Client: My target is bacterial holo-[acyl-carrier-protein] synthase: MEIFVGNDIIEVSRIANLIENVKFLHRVFSDAEIEYCEDKANKAQNYAARFAAKEAVFKALSSKLESNYSINWKDISIEKDDNGRPIIVLYNHSEIFDNYRFDVSLSHVSDYAVANVVMYSKN
My starting nanobody is: QVQLVESGGGLVQVGGSLRLSCVVSGSDFEDAFVGWYRQAPGKRREMVADIFSLYGGSYAGSVKGRFTISRDNAKKTSYLQMNNVKPEDTGVYYCRLEFLDIYWGQGTQVTVSS

Here is the predicted structure of the unmutated complex.
Amino acid sequence: MEIFVGNDIIEVSRIANLIENVKFLHRVFSDAEIEYCEDKANKAQNYAARFAAKEAVFKALSSKLESNYSINWKDISIEKDDNGRPIIVLYNHSEIFDNYRFDVSLSHVSDYAVANVVMYSKN
Amino acid sequence: QVQLVESGGGLVQVGGSLRLSCVVSGSDFEDAFVGWYRQAPGKRREMVADIFSLYGGSYAGSVKGRFTISRDNAKKTSYLQMNNVKPEDTGVYYCRLEFLDIYWGQGTQVTVSS
């Protein structure tokens, strides 16, 4: 079983500024992510955690992929399972996603968000 | 004022390599999508490659496996590494920045000779 890791830490204030741009918002985040985050009092922290998670996914993928592989930011969606745990949902599948699973853990404080991603091979 | 300056174009033999650079000023480069487009004579400008973070990039099918886009946020510069070039790669290559608005460079000519 191959295992790859990616992590990222990001300033919440950076994301707070970026999400005021509607074009950026819809280019980077899925509709499900926007729907969830816009309902939260601490929406910038929730967006920042998801941004960090997408960055971590790209870092994990970079250890296995050629640099010319096309993956859209909004197609990597951080959502929640029935127990409220963060999960990665992949839209507009490519062959690479068929061969790997992704797990994620998120954390944030007022100033920072962090994400850790594990990518591992399917049997 | 946002400015994009391309460089590195020129004459290259079929199968050869060339590296284009795009230096950006007057913008928050780190938070922008940066890309490379090209235009052959009599054709529409087409996307070649696009990148937002230090990792991952999107490529046109015609250049996949041969071209690599990258960025250096400290130098506010994007690079297009062109390997194994073909005659159809001939054209003017434009840098494109997307942040709040879309900005274009003035272009750099790439000519692939046999």
How does it sit?

Consultant: Every structure and change in binding here is computed rather than measured. Numbering is sequential along each chain, and residues are the binder's unless I call them the target's.

In CDR2, F52 rests against target F24, F51 and W73, S53 against target W73, and Y55 against target F58, K59 and S62. In CDR1, F33 covers target R27 and V28, while D31 forms a salt bridge with target R14. D50 and CDR3's E98 both pair with target R27, despite the like charge of R96 nearby. F99 touches target L18 and N21.

Client: Could you check whether F33D with L100V gives the target a stronger partner?

Consultant: No, a weaker one is predicted. The mutant has no reliable pose, so its contacts are unknown. Aspartate may sacrifice F33's packing on target R27 and V28, whereas L100 in CDR3 only grazes target N21, but the two effects cannot be separated.

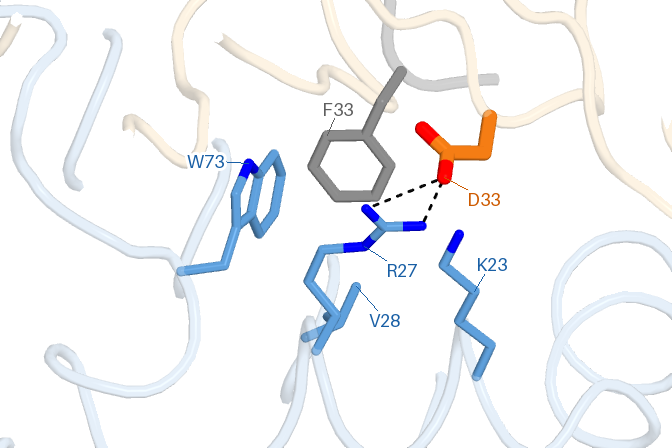
F33D near target R27 and V28, with the old side chain gray, the new one orange and target residues blue. The close-ups each come from a single predicted structure, whose polar contacts are dashed; the text goes by what most predictions agree on, which may be fewer bonds.

Client: True or false: F52Y strengthens binding.

Consultant: False; predicted binding gets weaker. No dependable pose emerges, but the aromatic patch of target F24, F51 and W73 may offer an added hydroxyl no partner.

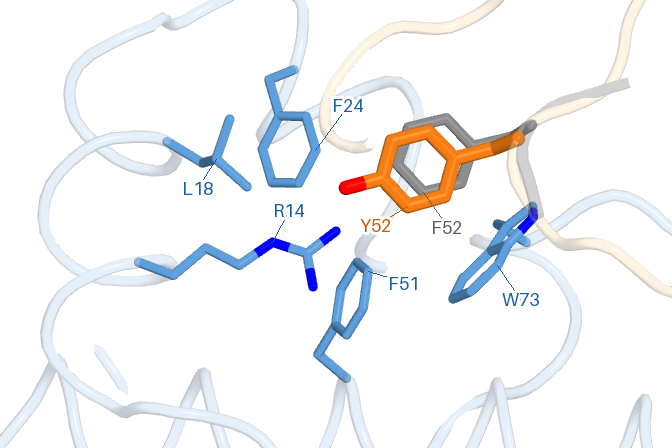
F52Y beside target F24, F51 and W73.

Client: Assess whether F33L with G57T damages binding.

Consultant: It does; modelled binding suffers, and the pose is uncertain. Leucine removes the ring lying on target R27 and V28, while threonine adds bulk where CDR2 skims target S67 and Y69 through I71. Either could be responsible.

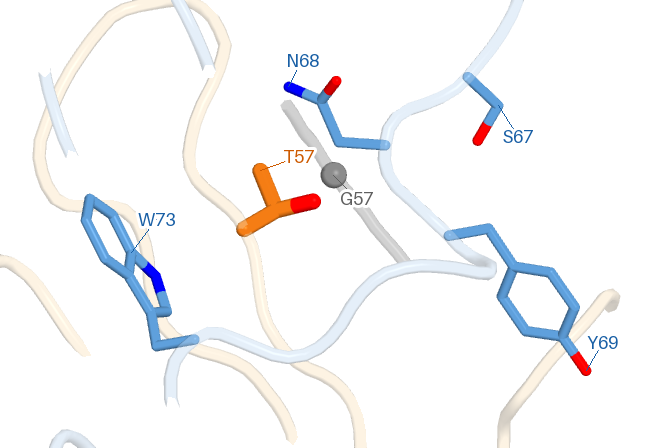
G57T near target S67, N68 and Y69.

Client: How does S53W affect recognition of the target?

Consultant: Recognition is predicted to suffer. Serine fits against target W73, and tryptophan may be too large there, though no trustworthy pose confirms that.

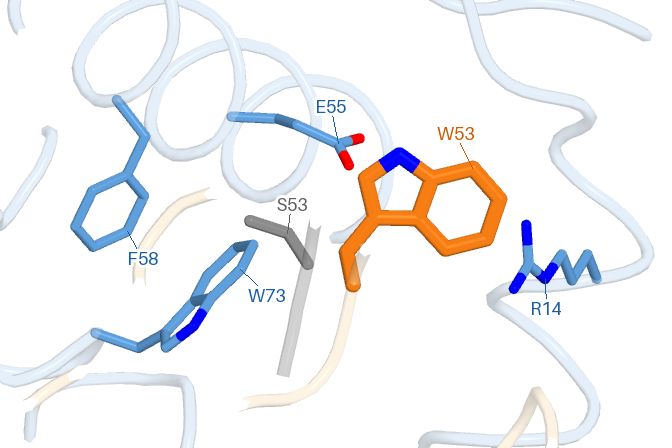
S53W beside target E55, F58 and W73.

Client: Does the L100D mutant show enhanced affinity over the parent sequence?

Consultant: Yes, predicted affinity is enhanced, and L100D joins the parent sequence. Both residues merely brush target N21, so the contacts don't explain the gain.

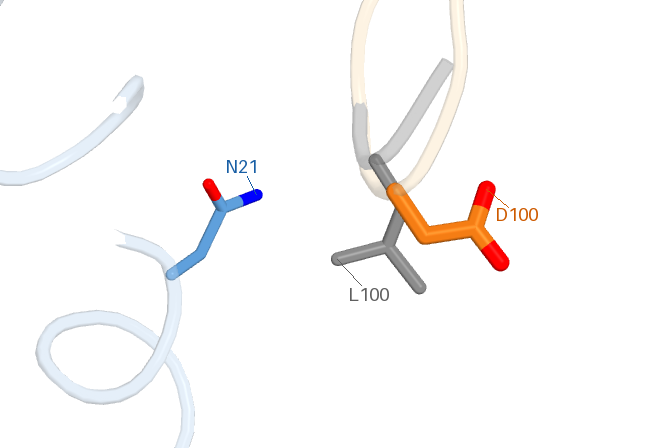
L100D near target N21.

Client: Would S58K tighten or loosen the grip?

Consultant: Loosen it greatly, by prediction. S58 in CDR2 hydrogen-bonds to target N72. The mutant cannot be placed reliably, but a long, charged lysine may suit that close contact poorly.

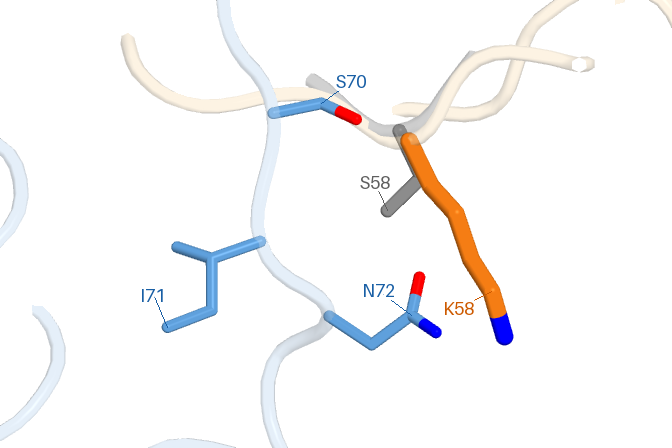
S58K laid onto the parent's pose, near target S70, I71 and N72.

Client: Could you check whether S58I makes a stronger partner?

Consultant: Yes, a stronger one in the model, and it is kept. Isoleucine trades the hydrogen bond for packing against target N72. G57 also gains a backbone-to-backbone hydrogen bond with target I71, and framework T68 packs against target N68. The branched side chain may favor an extended backbone that pairs with this target loop.

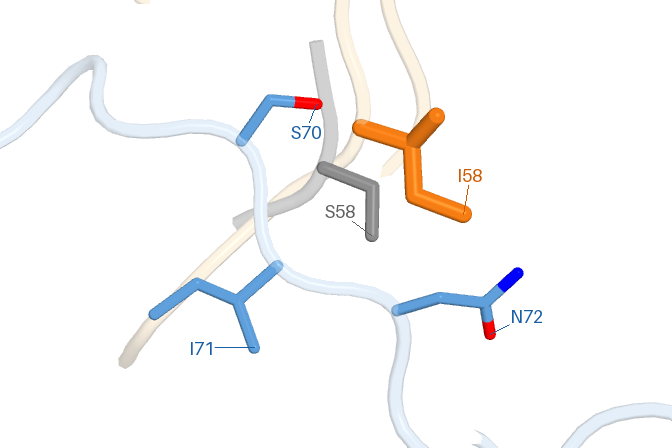
S58I beside target S70, I71 and N72.

Client: True or false: G57Y strengthens binding.

Consultant: False; computed binding gets far weaker, with no settled pose. In this sequence, replacing flexible glycine with a large ring may disturb the backbone bond to target I71.

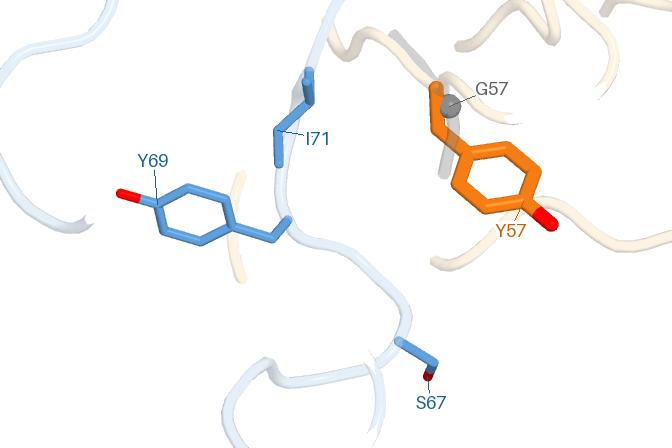
G57Y laid onto the parent's pose, near target S67, Y69 and I71.

Client: Assess whether F33Y with F52I damages binding.

Consultant: It does; predicted binding suffers badly. Together, the parent's phenylalanines cover target F24, R27, V28, F51 and W73. Adding a hydroxyl to one ring and removing the other may spoil that fit, but the pose is unresolved and neither can be blamed alone.

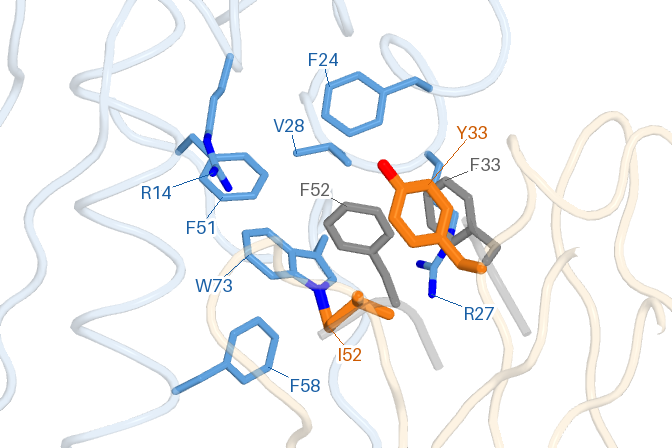
F52I and F33Y among target F24, R27, V28, F51 and W73.

Client: Help me understand the effect of S53T on recognition.

Consultant: Modelled recognition suffers. In the current parent sequence, serine hydrogen-bonds to target E55 and touches target W73. Threonine keeps both contacts and adds packing on that glutamate, but T68 loses its packing on target N68. The extra methyl may shift how the binder sits.

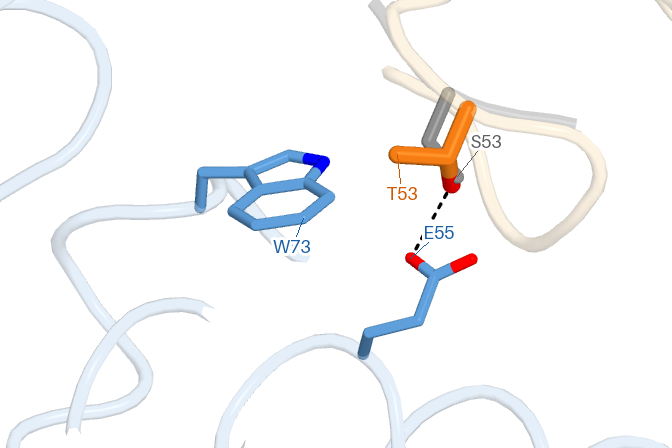
S53T beside target E55 and W73.

Client: Does the mutant with F33W and D100P show enhanced affinity?

Consultant: No, predicted affinity is sharply diminished. W33 keeps target R27 but loses target F24 and V28, while P100 only grazes target N21. Framework F67 gains a backbone hydrogen bond to target N68, yet G57, I58 and Y59 lose their respective holds on target I71, N72 and Y69. Either the larger ring or the rigid proline could be displacing the binder.

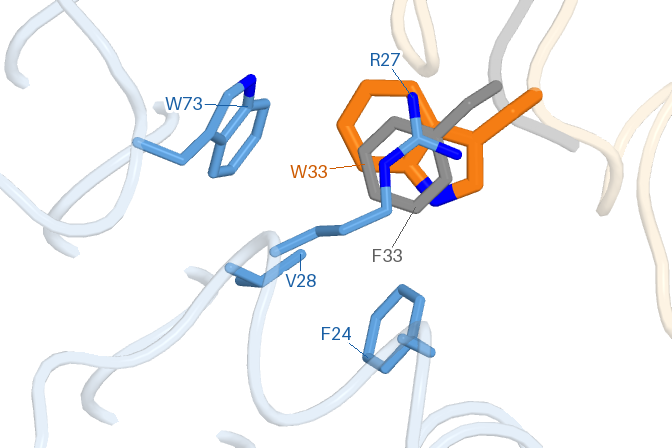
F33W near target F24, R27 and V28.

Client: Would F99G tighten or loosen the grip?

Consultant: Tighten it, the prediction says, so G99 carries forward. By now, F99's only steady contact is a backbone hydrogen bond to target N21, which glycine preserves. That suggests why the ring is dispensable, though not why removing it helps.

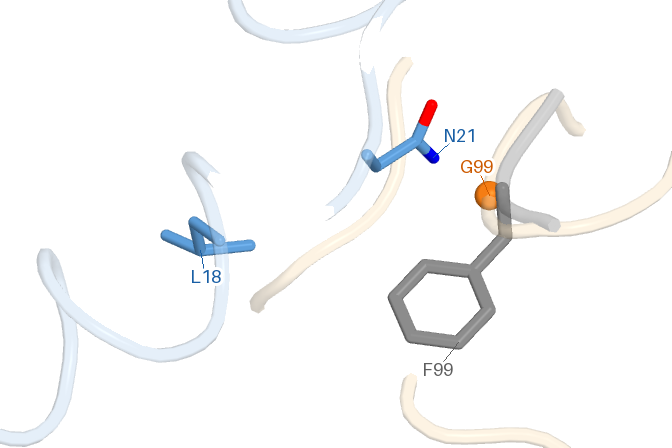
F99G near target L18 and N21.

Client: Could you check whether G57Y makes this parent sequence a stronger partner?

Consultant: No, a far weaker one is expected. Glycine here lightly touches target Y69, S70 and I71. The mutant has no credible pose, so I can only infer that the loop, as it stands, accommodates tyrosine poorly.

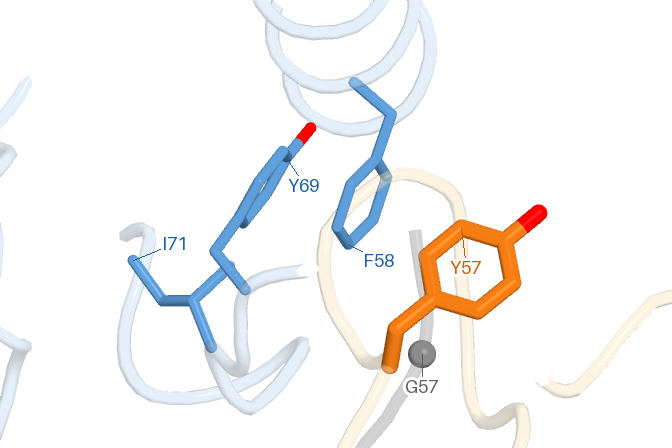
G57Y laid onto the parent's pose, near target F58, Y69 and I71.

Client: True or false: S53T strengthens binding with G99 present.

Consultant: False; predicted binding gets weaker. Threonine again keeps serine's contacts and adds packing on target E55, but now Y59 loses its packing on target Y69. A local gain seems to carry a cost elsewhere.

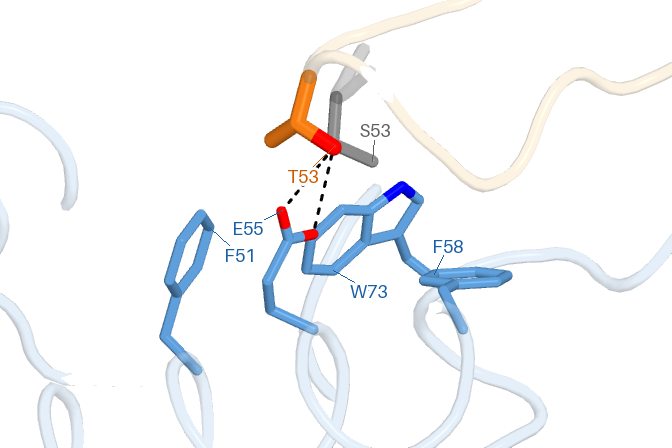
S53T among target F51, E55, F58 and W73.

Client: Assess whether S53T and G57Y together damage binding.

Consultant: They do; computed binding suffers severely. Without a reliable pose, I cannot say what becomes of the contacts around target E55, W73 and I71. Neither substitution rescues the other.

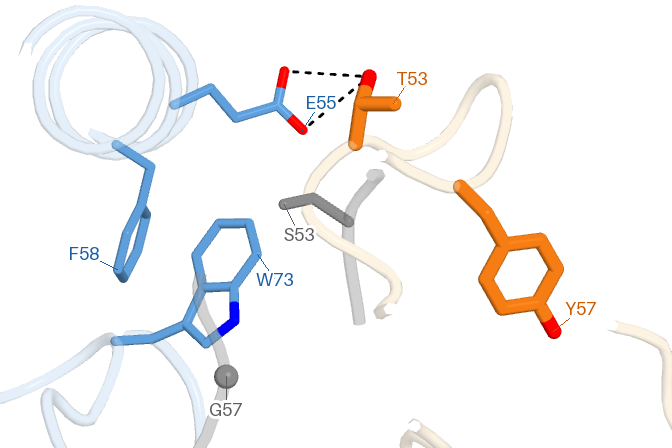
S53T and G57Y, with target E55, F58 and W73.

Client: What do L54E and G57Y together do to recognition?

Consultant: Predicted recognition improves greatly, and both enter the parent sequence. Where glycine hardly made contact, Y57 packs against target S67 and Y69, hydrogen-bonds to the latter, and pairs backbones with target I71. Y55 gains a backbone hydrogen bond to target Y69, and I58 reaches target I71. Y59's packing on target Y69 and G65's backbone bond to target N68 are lost.

G57Y alone scores far worse on the same parent, so L54E makes the difference, although neither residue at CDR2 position 54 steadily touches the target. Glutamate may change the loop's preferred shape, but the contacts don't reveal how.

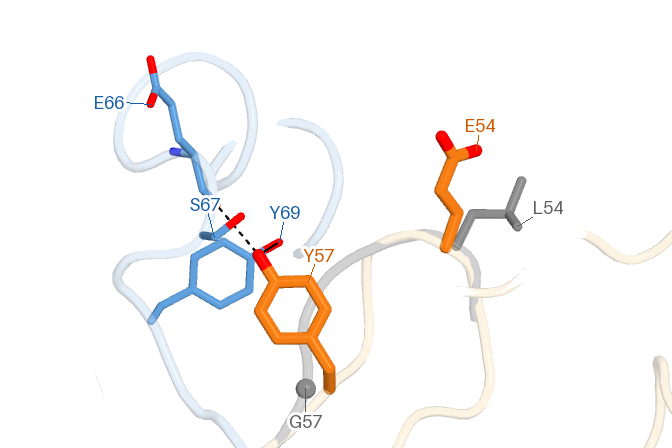
G57Y and L54E, with target E66, S67 and Y69.

Client: Does the mutant with S53T and I58T show enhanced affinity?

Consultant: Yes, enhanced in the prediction, and both are kept. T53 retains serine's contacts and adds packing on target E55, while T58 lies against target I71 and N72 as isoleucine did. Since S53T alone hurts earlier parents, the gain may reflect I58T, the altered CDR2 or the combination.

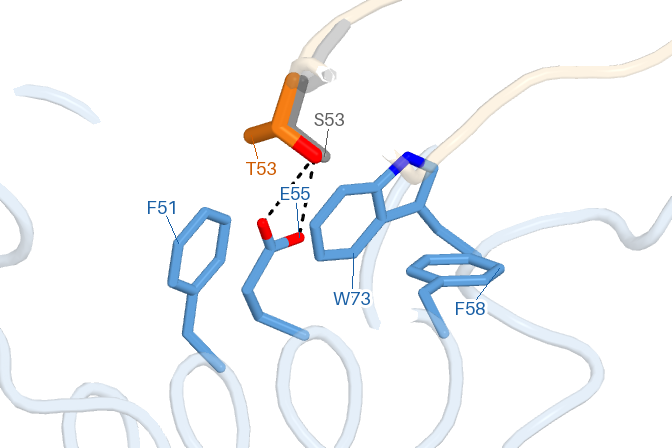
S53T beside target F51, E55, F58 and W73.

Client: Which design comes out best overall?

Consultant: The one carrying S53T, L54E, G57Y, S58T, F99G and L100D. It has a confidently modelled interface and is predicted to bind far better than the start: QVQLVESGGGLVQVGGSLRLSCVVSGSDFEDAFVGWYRQAPGKRREMVADIFTEYGYTYAGSVKGRFTISRDNAKKTSYLQMNNVKPEDTGVYYCRLEGDDIYWGQGTQVTVSS

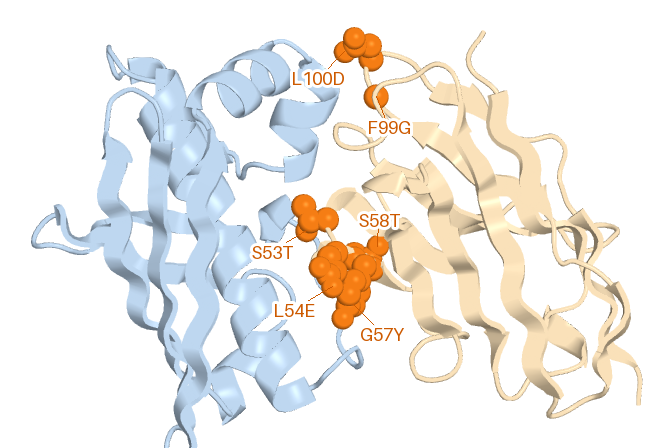
The whole final complex, with the target pale blue, the binder pale orange and side chains that differ from the start as orange spheres.

Client: So what does this target want from a binder?

Consultant: The predictions favor phenylalanines at 33 and 52 against the helical patch of target F24, V28, F51 and W73. Every mutant altering them fares worse, although 33 never changes alone. Acidic D31, D50 and E98 meet target R14 and R27, and aromatic Y55 covers target F58, K59 and S62. These contacts persist, but no substitution tests them.

Along the target loop from E66 to N72, the predictions favor backbone pairing, a branched isoleucine or threonine at 58, and tyrosine at 57 provided glutamate occupies 54. Position 53 suits a small hydroxyl side chain facing target E55, with threonine favored only alongside E54, Y57 and T58. In CDR3, glycine suffices at 99 and aspartate is preferred to leucine at 100.

Avoid tyrosine at 52, tryptophan at 53 and lysine at 58, and judge CDR2 substitutions together, because their predicted effects depend on their neighbours.